# Side-chain swaps in a minibinder for a Bacillota RNA-binding protein

The target is an RNA-binding protein from Bacillota.

Target sequence: MTGKERAALRAKANSLEPLFQIGKGGVTEAVIAQTETAYNTKELIKIKVLPQSSPVSAREAARILAEETKSDIIQVIGGVLVLFRVNEQLRKKEQAKKKRAVAAANPKPEKPYYAKMKTEKGALRSFSDKKSKER

Starting binder sequence: SRAERLIRQLRRLLESQRPENYSNEVYEVFAEVFGLARTRRELRRIARRAARGLADVGPPAVSIAGTFTRRRLRRLQ

Predicted complex (target, then binder):
């Protein structure tokens, strides 16, 4: 990841609210699974570490979570950490949405009547393609 | 059994919450259920019980159960 890409992600993260908090249990299986679940719909996640309850610092929590969820650490400031992981399905969905918006704004004069239907339930199909499975 | 009691508790929590934003407690109860498995055989049994007990809650709950199954399996190896 380039310094330019990282700086852009930090700027985007500034407007995020923490998605959840890490408390007295630290980075548990529950916390890791909650982070994994958030990546189903997001690429950039902000998490607050509660300093009075957490046995681990925000820096340590970020290190553990990045390893366990195969994420990039974007920022650790105060008790707040920001993680990033590419979601290819989400990117494909956003690209398809853009193409439809462009097509609707610039309709073709004629469209083949036999045009293939591409509206099947493909939204769920790529979740398995981006699982963090290892060999 | 303890697994069945926890799965009933989990079902109640899931039914009372929006799947877009399940609470920390949901994830903690999931972790407790799957943490009962000390072997792959026990994990398969717990995963089946969870699938049965959560079948009508919806796909997000089933997906989370799958995440815990995969993660617990890695820990047992």
């Amino acid at each position: 990841m380039t310094g330019k890409e990282r700086a852009a992600l930090r700027a985007k993260a500034n407007s995020l609210e923490p998605l959840f908090q890490i408390g007295k249990g630290g980075v548990t299986e529950a916390v890791i699974a909650q982070t994994e679940t958030a990546y189903n719909t997001k690429e950039l996640i902000k998490i607050k570490v509660l300093p009075q309850s957490s046995p681990v610092s925000a820096r340590e929590a970020a290190r553990i979570l990045a390893e366990e969820t195969k994420s990039d650490i974007i920022q650790v400031i105060g008790g707040v950490l920001v993680l990033f992981r590419v979601n290819e399905q989400l990117r494909k969905k956003e690209q398809a949405k853009k193409k439809r918006a462009v097509a609707a704004a610039n309709p073709k004069p004629e469209k083949p009547y036999y045009a293939k239907m591409k509206t099947e339930k493909g939204a769920l199909r790529s979740f398995s393609d981006k699982k963090s499975k290892e060999r | 059994s303890r697994a069945e009691r926890l799965i009933r508790q989990l079902r109640r929590l899931l039914e009372s919450q929006r799947p877009e934003n399940y609470s920390n407690e949901v994830y903690e109860v999931f972790a407790e259920v799957f943490g009962l498995a000390r072997t792959r055989r026990e994990l398969r049994r717990i995963a089946r019980r969870a699938a049965r007990g959560l079948a009508d809650v919806g796909p997000p709950a089933v997906s989370i159960a799958g995440t815990f199954t995969r993660r617990r399996l890695r820990r047992l190896q």

All structures and binding effects described here are predicted by computer, and none comes from an experiment.

## 1. What does Tyr27Gln do?

Tyr27, on the binder's second helix, lies against the target's Ala30, Ala33, Gln34 and Thr37. With glutamine there, the predicted effect is strongly negative, and the binder cannot be placed reliably. A flexible, polar side chain probably cannot cover this stretch of target helix as a broad ring does.

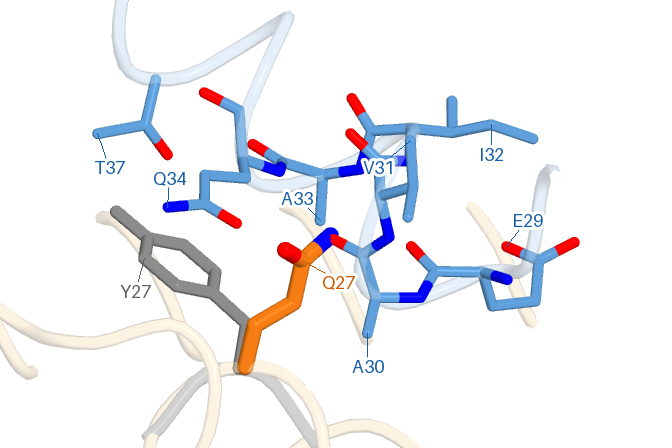
Tyr27Gln is overlaid on the earlier pose near target Ala30, Ala33, Gln34 and Thr37, with the old side chain gray, the new one orange and the target's residues blue. Only one of the repeated predictions is pictured each time, with dashes for its possible hydrogen bonds; some don't hold up in repeat predictions, and the text doesn't count them.

## 2. How do Tyr27Arg and Thr67Ala fare together?

This candidate replaces the same tyrosine and shortens Thr67, which rests on target Ala33 from the binder's fourth helix. The predicted effect is again very negative, leaving no dependable binding position. Both swaps may uncover Ala33, though their shares of the loss cannot be separated.

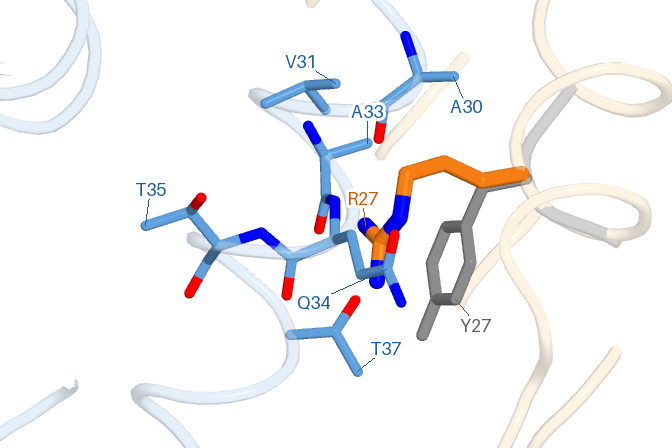
Tyr27Arg is overlaid on the earlier pose beside target Ala30, Ala33, Gln34 and Thr37.

## 3. What comes of Gly35Glu?

Gly35, in the binder's second helix, has no lasting contact with the target. Glutamate has a positive predicted effect, and this candidate becomes the current lead.

The new side chain only grazes target Glu29, while binder Arg75 now nestles against that residue. Glycine tends to loosen helices, so the benefit may come from a steadier helix more than from the charge.

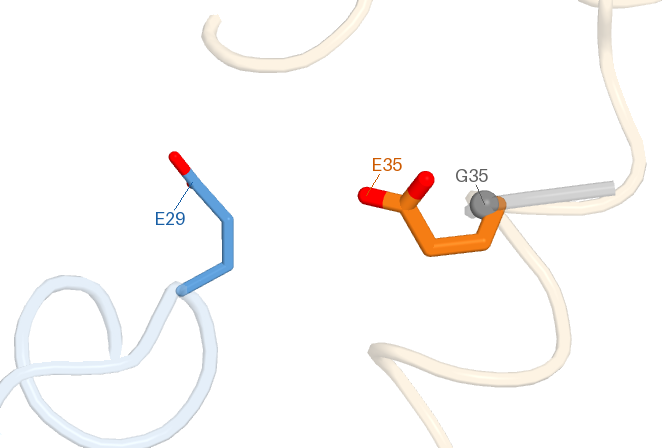
Gly35Glu is shown with target Glu29.

## 4. What happens with Ile64Leu and Arg71Lys?

Both sit on the binder's fourth helix. Ile64 leans on target Thr37, while Arg71 forms salt bridges with target Glu29 and Glu68 and touches Ile32. The pair has a large negative predicted effect, and no trustworthy complex emerges.

Lysine keeps the charge but lacks arginine's broad tip, which may be needed to span the glutamates. Leucine's different branching could also spoil the fit.

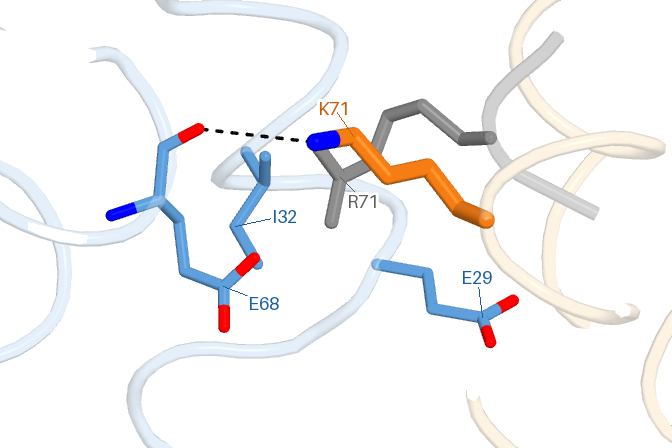
Arg71Lys is shown with target Glu29, Ile32 and Glu68.

## 5. What about Glu28Thr, Ala31Ser, Ser63Val and Thr67Val?

In the current lead, Glu28 and Ala31 skim target Ala30, Ser63 skims target Asn40, and Thr67 rests on target Ala33. Together the swaps are strongly negative in the prediction, and the binder's placement becomes uncertain. The new residues all favor helices only weakly, which might add up, but no single swap can be blamed.

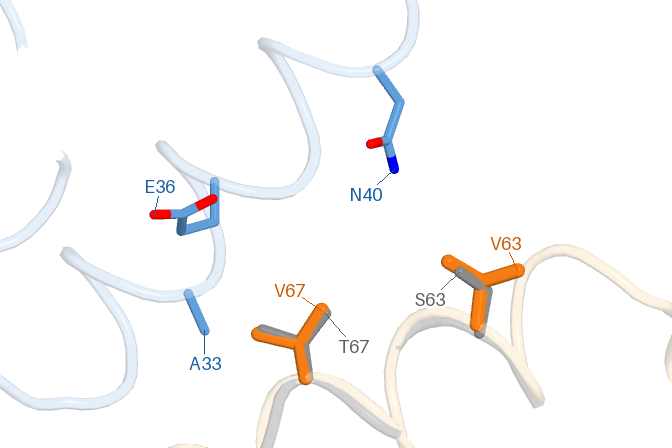
Thr67Val and Ser63Val are overlaid on the earlier pose near target Ala33, Glu36 and Asn40.

## 6. How does Phe68Val play out?

Phe68, on the binder's fourth helix, covers target Ala30 and Ala33. Valine brings a large negative predicted effect, with no convincing docked arrangement. Alanines barely project from their helix, so the binder probably has to supply the bulk, and valine falls short.

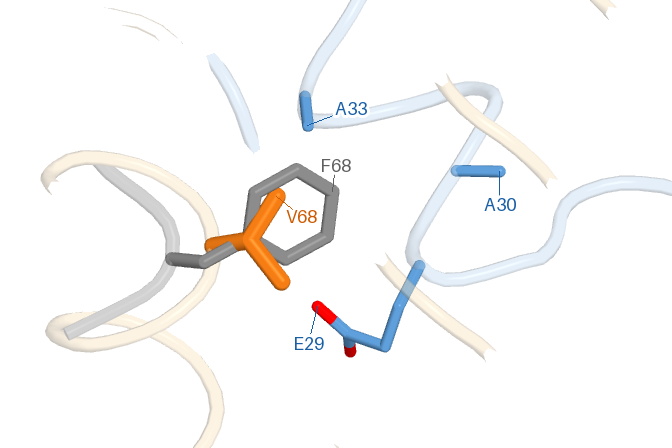
Phe68Val is shown with target Glu29, Ala30 and Ala33.

## 7. What follows from Asn24Thr and Ser63Gln?

Binder Asn24, in the second helix, hydrogen-bonds to target Gln34, and binder Ser63 brushes target Asn40. The predicted effect is positive, so both swaps join Gly35Glu in the current lead.

Thr24 keeps the hydrogen bond, and Gln63 still only brushes Asn40. These contacts do not explain the gain or show which swap supplies it.

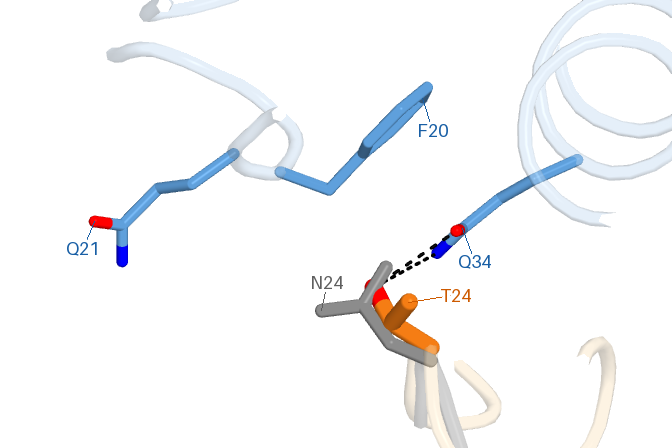
Asn24Thr is shown with target Phe20, Gln21 and Gln34.

## 8. What is the effect of Ser23Val?

Ser23, in the loop before the binder's second helix, makes marginal contact with target Gln34. Here the prediction is negative. Valine's contact is just as marginal, so the cause may lie within the binder, where serine could help cap the start of the helix.

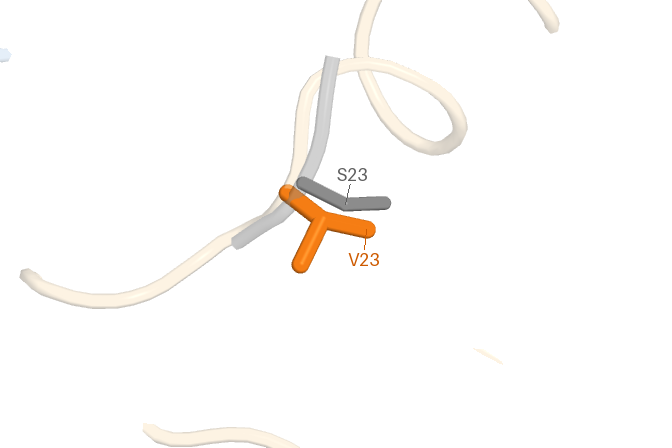
Ser23Val is shown, with no target residue near enough to draw.

## 9. Where do Tyr27Val and Glu35Gln take the design?

Binder Tyr27 spans target Ala30, Ala33, Gln34 and Thr37, whereas binder Glu35 only grazes target Glu29. A strongly negative predicted effect follows, and the complex cannot be modelled with confidence. Losing the ring is the likelier cause, since that sufficed in the first candidate.

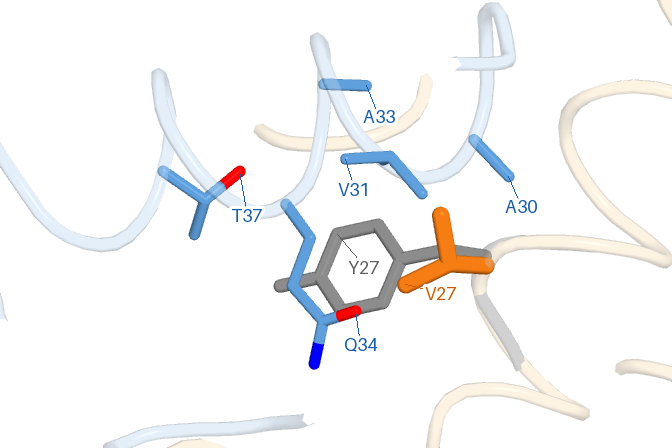
Tyr27Val is overlaid on the earlier pose near target Ala30, Ala33, Gln34 and Thr37.

## 10. What does Gln9Glu do?

Gln9, on the binder's first helix, makes no persistent target contact. The predicted effect is about neutral, and the swap is not kept. Glutamate also stays clear of the target, which probably explains why its charge matters so little.

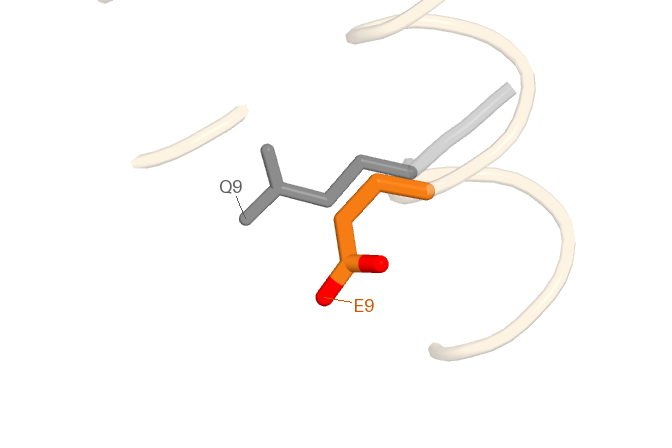
Gln9Glu is shown, with no target residue within drawing range.

## 11. How do Tyr27Phe, Arg40Pro, Pro60Glu and Thr67Ile combine?

Binder Tyr27 covers target Ala30, Ala33, Gln34 and Thr37, and binder Thr67 meets Ala33. The binder's Arg40 and Pro60, in its third and fourth helices, have no regular target contact. The combined predicted effect is positive, and all four swaps enter the current lead.

Phe27 keeps the tyrosine's contacts, suggesting that the hydroxyl is dispensable. Ile67 reaches target Glu36 as well as Ala33, while Pro40 and Glu60 stay off the interface. Binder Gln63 now hydrogen-bonds to target Asn40, and binder Phe68 extends to target Glu29. A snugger fourth helix may explain the gain, though no swap earns the credit alone.

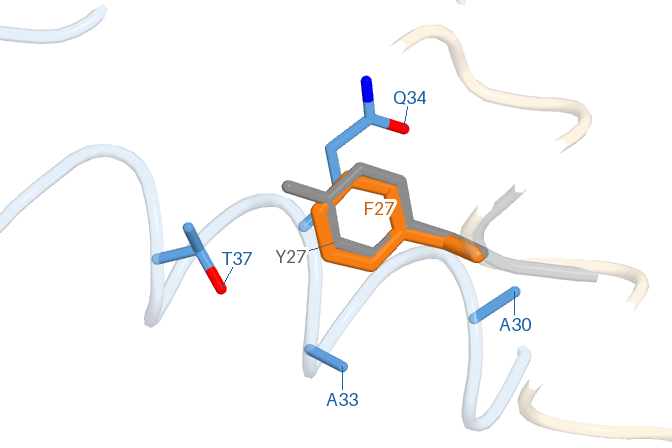
Tyr27Phe is shown with target Ala30, Ala33, Gln34 and Thr37.

## 12. What results from Phe27Met and Arg71Glu?

Binder Phe27 lies along target Ala30, Ala33, Gln34 and Thr37, and binder Arg71 pairs with target Glu29 and Glu68 while touching Ile32. The predicted effect is heavily negative.

Met27 misses Thr37. Glu71 touches Glu29 and Ile32 but forms no salt bridge, and its charge sits near target Glu68, a likely source of repulsion. Binder Glu20 picks up target Thr41, but binder Thr24 loses its bond to Gln34 and binder Ile64 leaves Thr37.

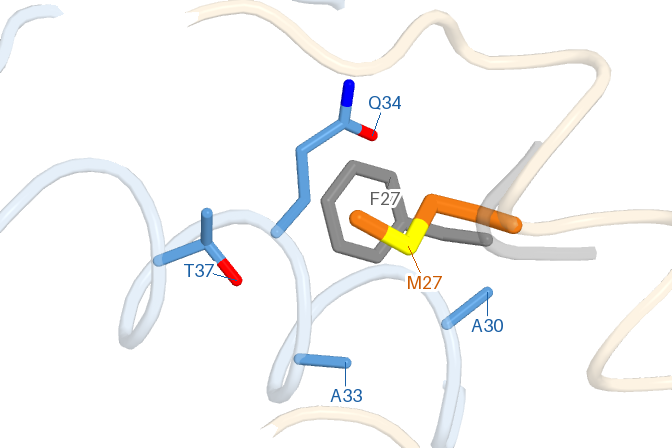
Phe27Met is shown with target Ala30, Ala33, Gln34 and Thr37.

## 13. And Phe27Met with Glu28Tyr?

This candidate replaces the same ring along with neighboring Glu28, which skims target Ala30. The prediction comes out negative.

Met27 reaches the same target residues as phenylalanine, and Tyr28 settles against Ala30, so lost contacts do not account for it. Flexible methionine may fit less firmly than a flat ring, or the tyrosine may carry its own cost.

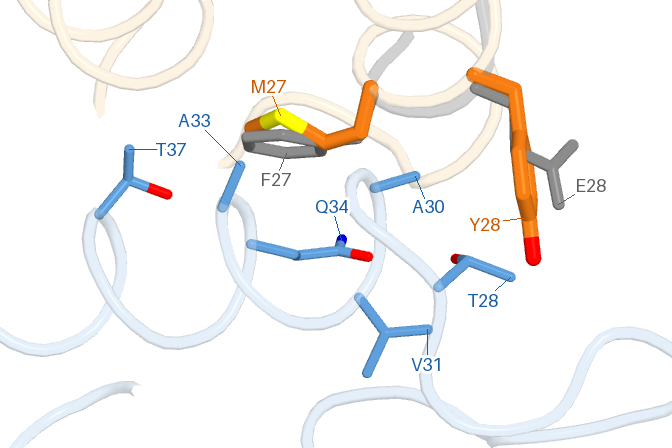
Phe27Met and Glu28Tyr are shown near target Thr28, Ala30, Ala33, Gln34 and Thr37.

## 14. What do Ser23Lys and Phe68Ile bring?

Binder Ser23 brushes target Gln34, and binder Phe68 covers target Glu29, Ala30 and Ala33. Their replacement has a large negative predicted effect.

Lys23 remains peripheral, while Ile68 retains only Ala33. Binder Ile64 also loses target Thr37, and binder Ile67 loses target Glu36. The phenylalanine ring may seat the whole fourth helix, although the loop swap could contribute to the loss.

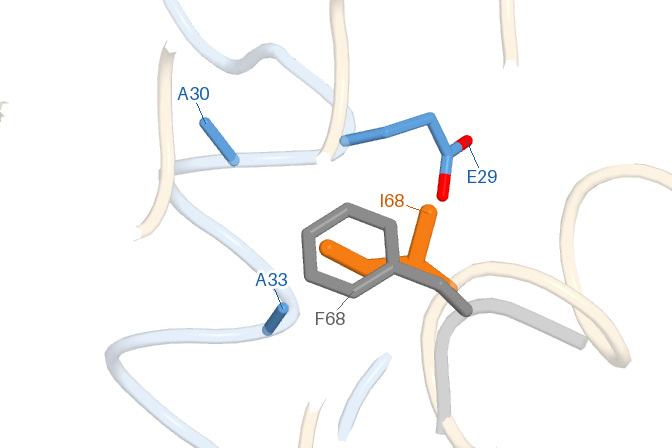
Phe68Ile is shown with target Glu29, Ala30 and Ala33.

## 15. How do Ser23Ala, Phe27Arg, Phe68Leu and Arg75Gln turn out?

These swaps remove the serine near target Gln34, both rings over target Ala30 and Ala33, and the arginine paired with target Glu29. The predicted effect is negative, and the binder docks differently.

Binder Ala23 and Arg27 now touch target Glu67, the arginine through a salt bridge, while Leu68 and Gln75 have no stable contact. The new pairing apparently cannot make up for the original anchors.

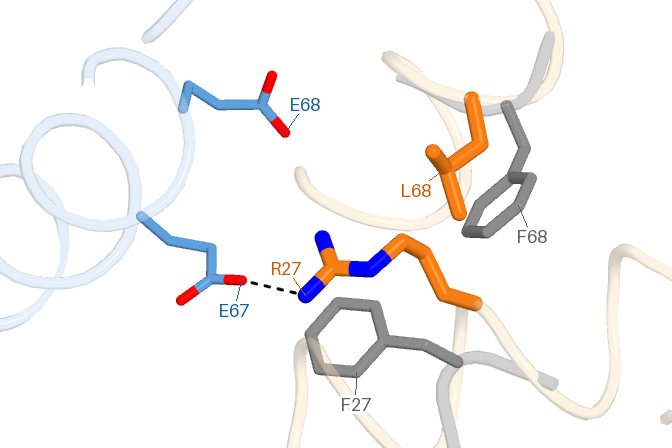
Phe27Arg and Phe68Leu are shown near target Glu67 and Glu68, with the old binder overlaid on the new pose.

## 16. What does Glu35Lys do?

Binder Glu35 only grazes target Glu29. Reversing its charge is roughly neutral in the prediction, and the current lead stands. Lysine makes no lasting target contact. Both residues suit helices, which fits the idea that the earlier gain came from replacing glycine.

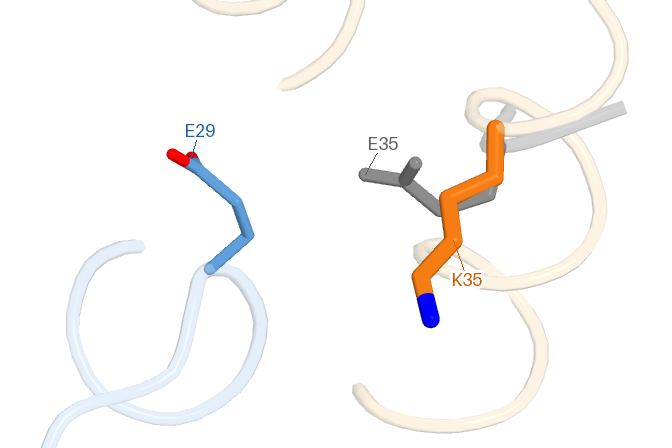
Glu35Lys is shown with target Glu29.

## What does this target want from a binder?

The best design is candidate 11, which carries Asn24Thr, Tyr27Phe, Gly35Glu, Arg40Pro, Pro60Glu, Ser63Gln and Thr67Ile. Its interface is confidently modelled, and its predicted improvement over the start is large.

Final binder sequence: SRAERLIRQLRRLLESQRPENYSTEVFEVFAEVFELARTPRELRRIARRAARGLADVGPEAVQIAGIFTRRRLRRLQ

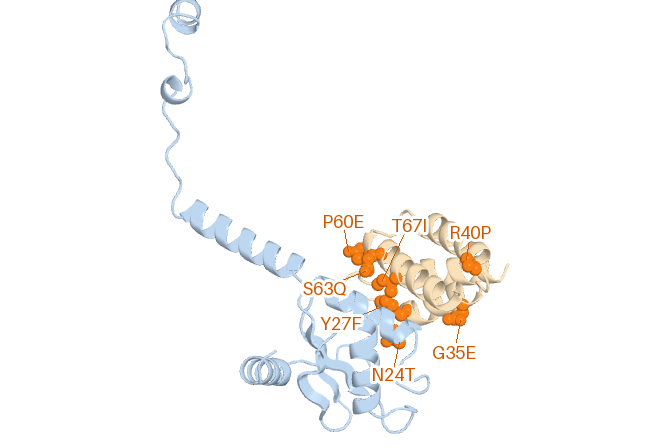
The final complex is shown with the target pale blue, the binder pale orange and the side chains that differ from the start as orange spheres.

The predictions favor aromatic rings at binder positions 27 and 68, covering target Ala30 and Ala33. Beside them, isoleucines at binder positions 64 and 67 extend the packing to target Thr37 and Glu36. They also favor arginine at binder positions 71 and 75, both pairing with target Glu29 and the former with target Glu68 too, though neither was swapped alone.

At the edges, the preferred design uses polar side chains, with binder Thr24 and Gln63 hydrogen-bonding to target Gln34 and Asn40. Serine is favored at binder position 23, and a helix-friendly residue of either charge at 35.

Above all, the predictions argue against trading either ring for a nonaromatic side chain, or placing a negative charge at binder position 71, next to the target's glutamates.